# Fitting an antibody to the sulfur carrier protein ThiS

The site on ThiS, a sulfur carrier protein from Actinomycetes, posed a mixed chemical problem: aliphatic side chains on its strands lay beside acidic and basic residues. An antibody Fv had to cover nonpolar surface without leaving polar groups stranded. All structures and binding outcomes here were computed, not measured.

Target sequence: MNDTKAPLILNGQAEAHAELSVLELIRRETGLALGADGRTAEGTSPGLAAAVNDEVVPRSAWAGTPLQPGDRIELLSAVQGG

Starting Fv: VH: QVQLQESGPGLVKPSETLSLTCTVSGFSLTDAVIHWVRQAPGKGLEWLGVIVFEGAILYNTPFTSRLTISVDTSKNQFSLKLSSVTAADTAVYYCARHEKGRLVHWGQGTLVTVSS VL: EIVLTQSPDFQSVTPKEKVTITCRASQSISSRLHWYQQKPDQSPKLLIKHASTLESGIPSRFSGSGSGTDFTLTINSLEAEDAATYYCQQSSGFRLTFGQGTKLEIK

Binder residues are marked HC (heavy chain) or LC (light chain) and numbered sequentially along each; unmarked residues belong to ThiS. Initially, LC Phe94 and HC Leu58 lay against the strands, while HC Glu54 and LC Arg32 formed salt bridges with Arg39 and Asp54, respectively. Each round tested a substitution against the baseline, the best design so far.

## 1. HC p.Phe53Asp

HC Phe53, in CDR-H2, had no consistent target contact. With aspartate, computed binding went up, and the substitution was kept. HC Asp53 packed against Arg59, although HC Glu54 lost its backbone hydrogen bonds to Ser45 and Arg59, and HC Ala56 left Leu76. An acid probably suited the neighbouring arginine better than an idle ring.

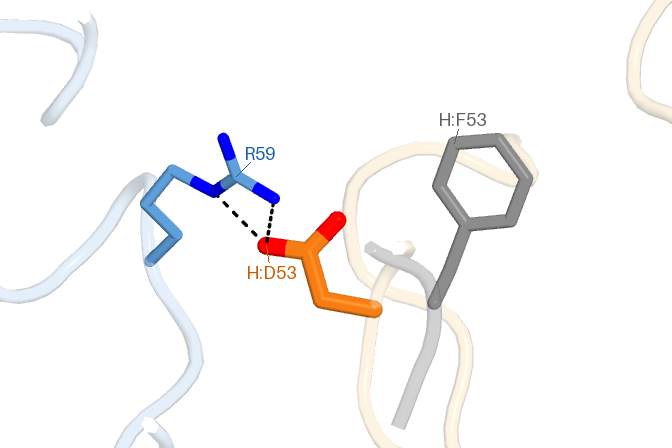
HC p.Phe53Asp beside Arg59, with the old side chain gray, the new one orange and the target blue. Only one of the repeated predictions is pictured each time, with dashes for its possible hydrogen bonds; a bond that most other predictions lack is treated as absent in the text.

## 2. HC p.Ile57Thr

HC Ile57, also in CDR-H2, only grazed Ser77, Ala78 and Val79. Threonine was predicted to be tolerated, without gain, so the baseline stood. It merely brushed Leu76, suggesting a peripheral position.

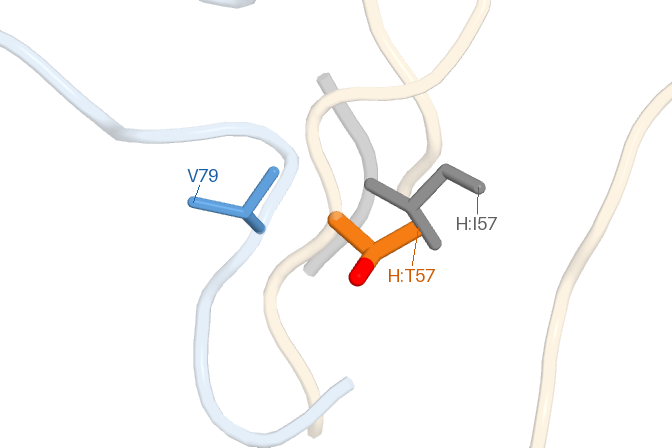
HC p.Ile57Thr with target Val79.

## 3. LC p.Ser92Asn

In CDR-L3, LC Ser92 made marginal contact with Asp54. The modelled interface deteriorated sharply with asparagine. Its contact with Asp54 was just as marginal, leaving the loss unexplained.

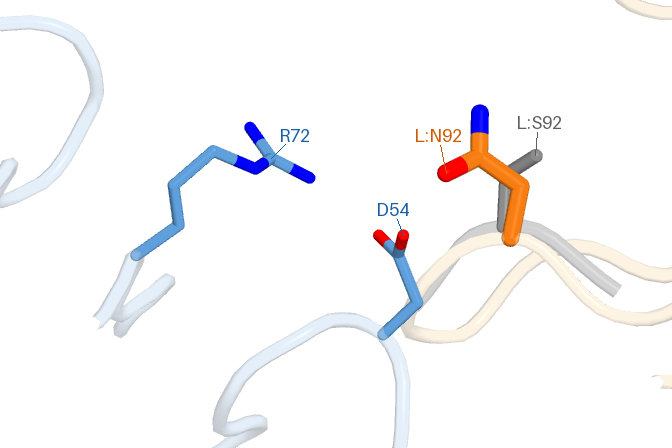
LC p.Ser92Asn with target Asp54 and Arg72.

## 4. LC p.Ser91His

LC Ser91 in CDR-L3 had initially hydrogen-bonded to the Asp54 backbone but lacked a stable partner in the baseline. The histidine variant was predicted to bind more tightly and became the baseline. LC His91 packed against Glu55 and hydrogen-bonded to it, apparently spanning a gap that serine could not.

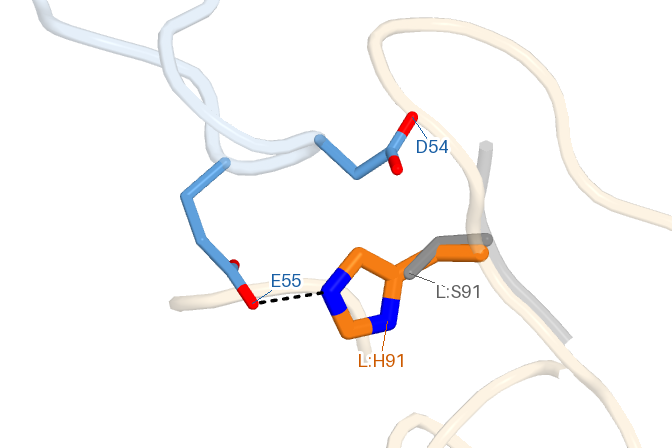
LC p.Ser91His beside target Asp54 and Glu55.

## 5. LC p.Ser92Trp

LC Ser92 still only skimmed Asp54. Tryptophan sent computed binding down steeply, and no reliable pose emerged. Together with the asparagine result, this suggested that the loop needed a small residue here.

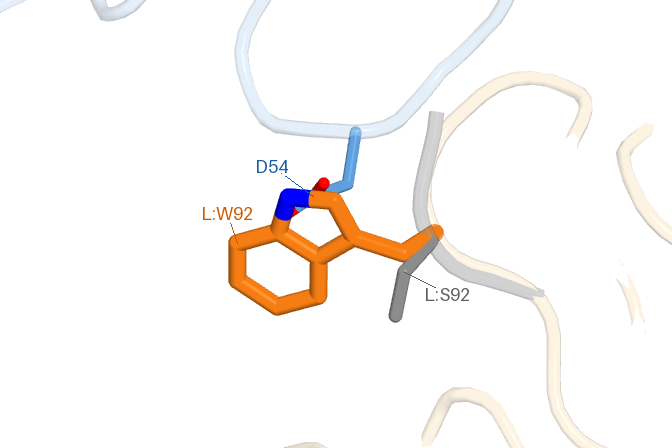
LC p.Ser92Trp laid onto the earlier design's pose, with target Asp54.

## 6. LC p.Phe94Leu

The ring of LC Phe94, in CDR-L3, covered Ala49, Ala50, Ala51, Val56, Glu74 and Leu76. Leucine was predicted to be severely damaging. It reached only Val56 and Leu76. HC Tyr59 gained contact with Val79, but HC Leu58 and LC His91 lost packing, and LC Gly93 lost a hydrogen bond to Asp54. Hydrophobicity alone seemed unable to replace a broad, flat ring.

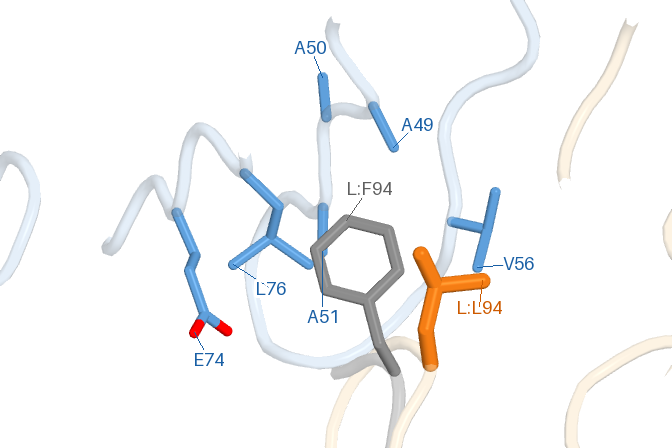
LC p.Phe94Leu among target Ala49, Ala50, Ala51, Val56, Glu74 and Leu76.

## 7. LC p.Phe94Ile

Isoleucine next replaced the same ring on the strand patch. Computed binding went far down. Again only Val56 and Leu76 remained in reach, while LC His91 shifted its packing from Glu55 to Asp54, and LC Gly93 and HC Asp31 lost hydrogen bonding. A branched chain probably could not lie across the shallow alanine surface.

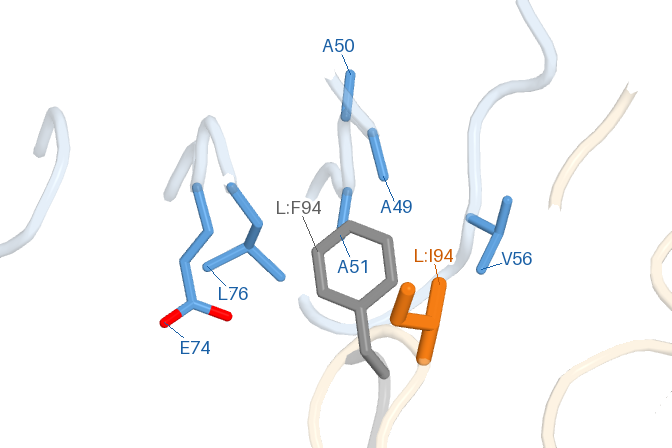
LC p.Phe94Ile among target Ala49, Ala50, Ala51, Val56, Glu74 and Leu76.

## 8. HC p.Ala56Trp

HC Ala56 in CDR-H2 rested on Leu48 and Ala49. The tryptophan variant was predicted to bind much more weakly. The indole added packing on Leu76 and a hydrogen bond to its backbone, but HC Val52 left Ala49 and HC Asp31 lost the Ser60 backbone. HC Asp53 exchanged the Arg59 salt bridge it had in this baseline for backbone hydrogen bonds. The bulk may have displaced its neighbours.

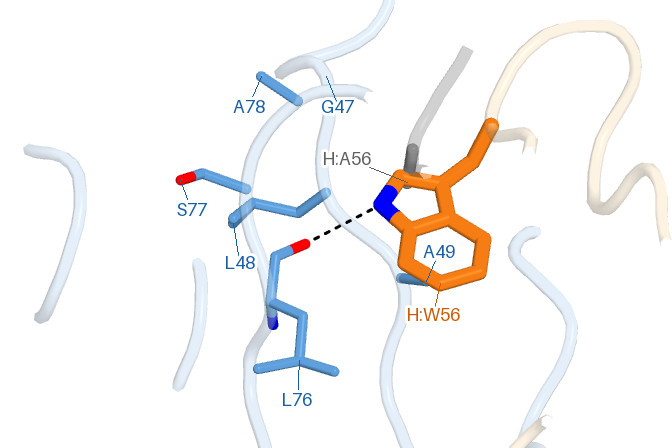
HC p.Ala56Trp near target Leu48, Ala49 and Leu76.

## 9. LC p.Gly93Lys

LC Gly93 hydrogen-bonded to Asp54 through the CDR-L3 backbone. With lysine, the modelled interface deteriorated badly. The complex could not be placed with confidence; perhaps a side chain disturbed the close backbone approach.

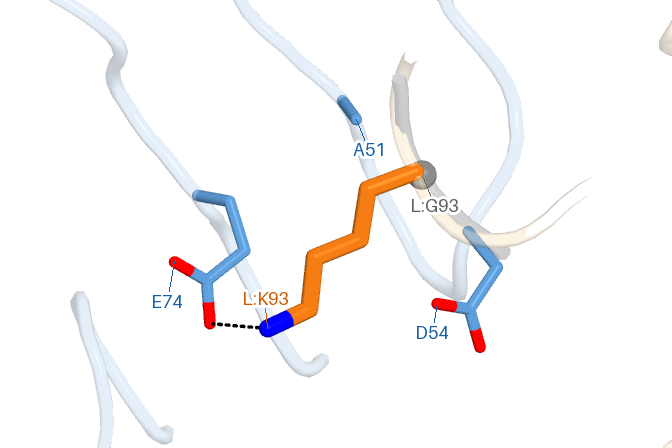
LC p.Gly93Lys with target Ala51, Asp54 and Glu74.

## 10. LC p.Phe94Tyr

This substitution added a hydroxyl to the ring covering the alanines, Val56, Glu74 and Leu76. It was predicted to be highly damaging. LC Tyr94 hydrogen-bonded to the Ala50 backbone but lost Ala51 and Glu74, and LC Gly93 lost a bond to Asp54. Accommodating the hydroxyl probably shifted the ring off part of the patch.

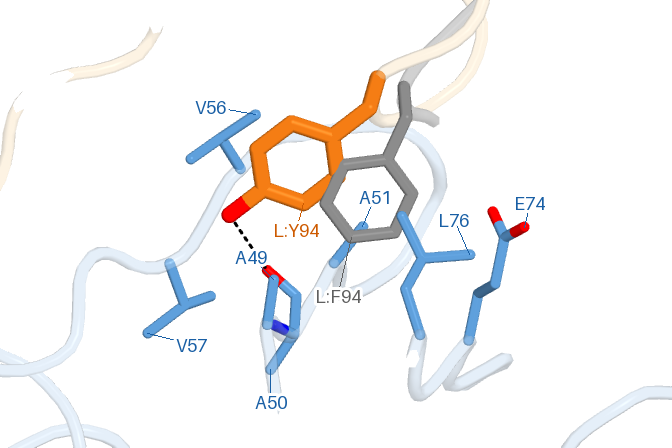
LC p.Phe94Tyr near target Ala49, Ala50, Ala51, Val56, Glu74 and Leu76.

## 11. HC p.Glu54His

HC Glu54 in CDR-H2 formed a salt bridge with Arg39. Computed binding went down with histidine, which only brushed Ser45 and Arg59. Losing the charge pair was the likely cost.

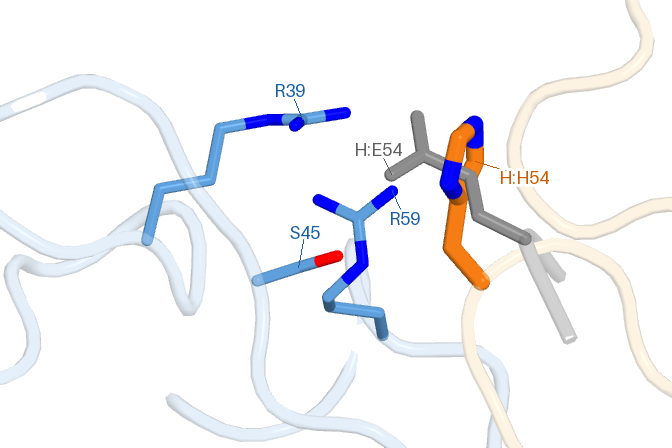
HC p.Glu54His with target Arg39, Ser45 and Arg59.

## 12. HC p.Asp31Trp

In CDR-H1, HC Asp31 lay against Pro58 and hydrogen-bonded to the side chain and backbone of Ser60. Tryptophan was predicted to be very damaging and gave no dependable pose. An indole presumably could not replace a compact hydrogen-bond acceptor at this helix.

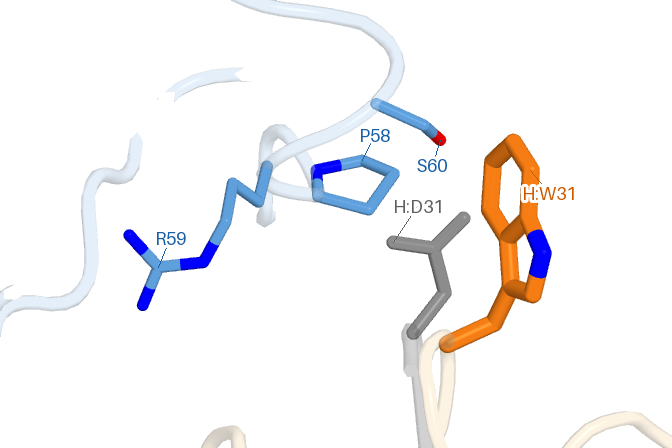
HC p.Asp31Trp beside target Pro58, Arg59 and Ser60.

## 13. HC p.Asp31Thr

Threonine then replaced the same aspartate against Pro58 and Ser60. This variant was predicted to bind more weakly, though the loss was smaller than with tryptophan. HC Thr31 scarcely reached either residue, and HC Asp53 lost its salt bridge. New backbone hydrogen bonds involving Arg59 apparently did not compensate for the missing carboxylate.

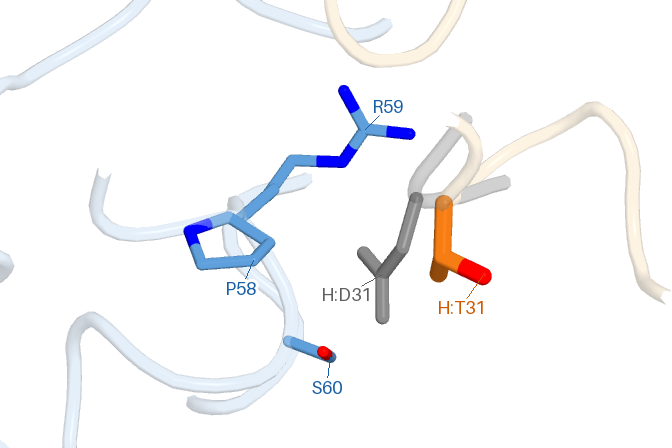
HC p.Asp31Thr beside target Pro58, Arg59 and Ser60.

## 14. LC p.Gly93Val

Valine replaced the glycine whose backbone held Asp54. Computed binding went down sharply, with no trustworthy pose. Since lysine and valine differ so much, the shared problem was probably a lack of room or a backbone shape requiring glycine.

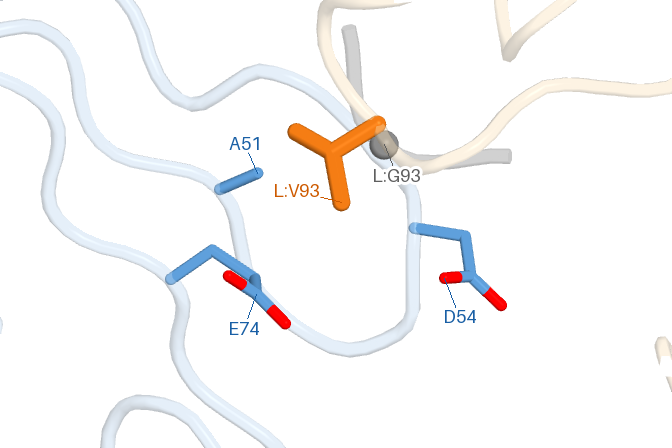
LC p.Gly93Val with target Ala51, Asp54 and Glu74.

## 15. HC p.Leu58Phe

HC Leu58 in CDR-H2 leaned on Leu76. Phenylalanine made the modelled interface deteriorate greatly. The ring also reached Ala49, but HC Asp31 lost Pro58 and the Ser60 backbone, and HC Asp53 traded its salt bridge for backbone bonds. The larger residue may have tilted the heavy chain.

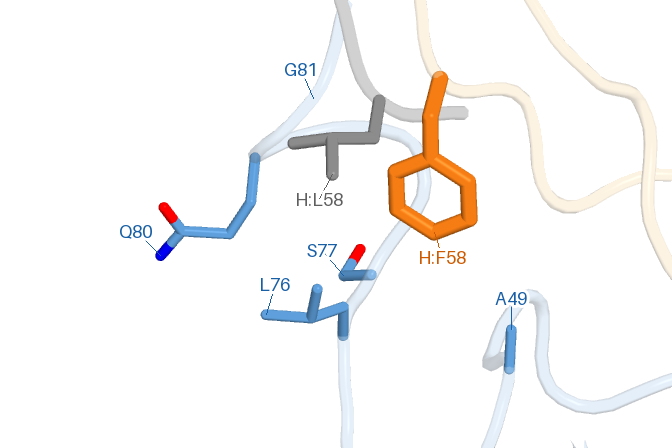
HC p.Leu58Phe near target Ala49, Leu76 and Ser77.

## 16. HC p.Ala56Pro

Proline replaced the alanine resting on Leu48 and Ala49. The modelled interface improved, and the substitution was kept. HC Pro56 retained those contacts and added Gly47, Leu76 and Ser77. HC Asp53 lost its salt bridge but gained packing on Pro58, and its backbone and that of HC Thr30 hydrogen-bonded to Arg59. The compact ring probably filled space and steadied CDR-H2 without tryptophan's crowding.

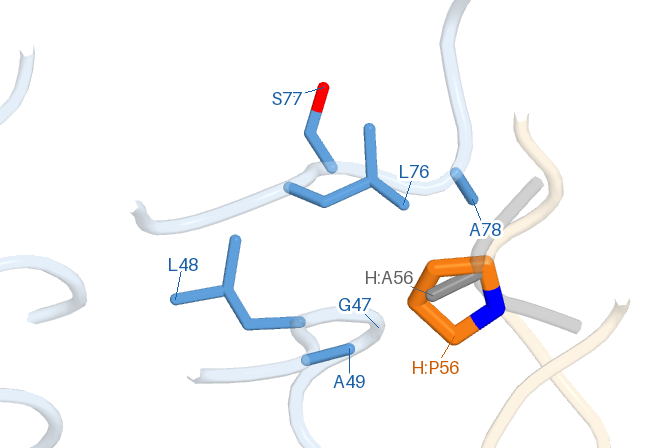
HC p.Ala56Pro among target Gly47, Leu48, Ala49, Leu76 and Ser77.

## What this target wants

The best design combined HC p.Phe53Asp/p.Ala56Pro with LC p.Ser91His. It had a confidently modelled interface and was predicted to bind far more tightly than the start.

Final Fv: VH: QVQLQESGPGLVKPSETLSLTCTVSGFSLTDAVIHWVRQAPGKGLEWLGVIVDEGPILYNTPFTSRLTISVDTSKNQFSLKLSSVTAADTAVYYCARHEKGRLVHWGQGTLVTVSS VL: EIVLTQSPDFQSVTPKEKVTITCRASQSISSRLHWYQQKPDQSPKLLIKHASTLESGIPSRFSGSGSGTDFTLTINSLEAEDAATYYCQQHSGFRLTFGQGTKLEIK

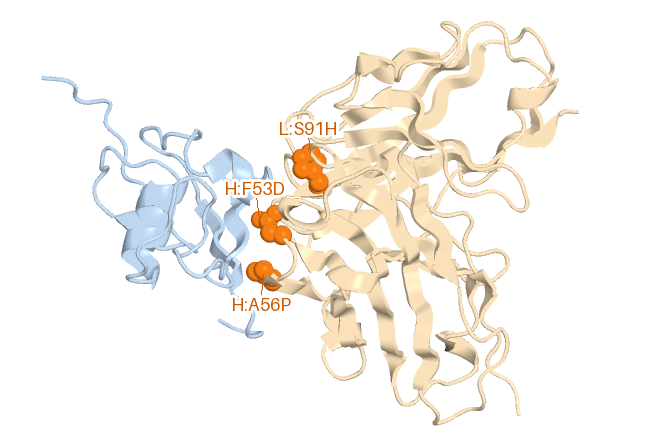
The final complex, with ThiS pale blue, the Fv pale orange and the substituted side chains as orange spheres.

The predictions favored a closely fitted nonpolar centre: phenylalanine at LC 94 across the strand patch, proline at HC 56 and leucine at HC 58 against Leu76. HC Val52 and HC His98 added packing but were never varied. Around that centre, they favored matched polar partners: aspartate at HC 31 for Ser60, aspartate at HC 53 beside Arg59, glutamate at HC 54 for Arg39 and histidine at LC 91 for Glu55. Near Asp54, they favored keeping glycine at LC 93 and serine at LC 92.

The changes to avoid, by these predictions, were enlarging those small CDR-L3 residues, replacing LC Phe94 even with tyrosine, removing the acids at HC 31 or 54, and placing large aromatics at HC 56 or 58, where new local packing came with losses elsewhere.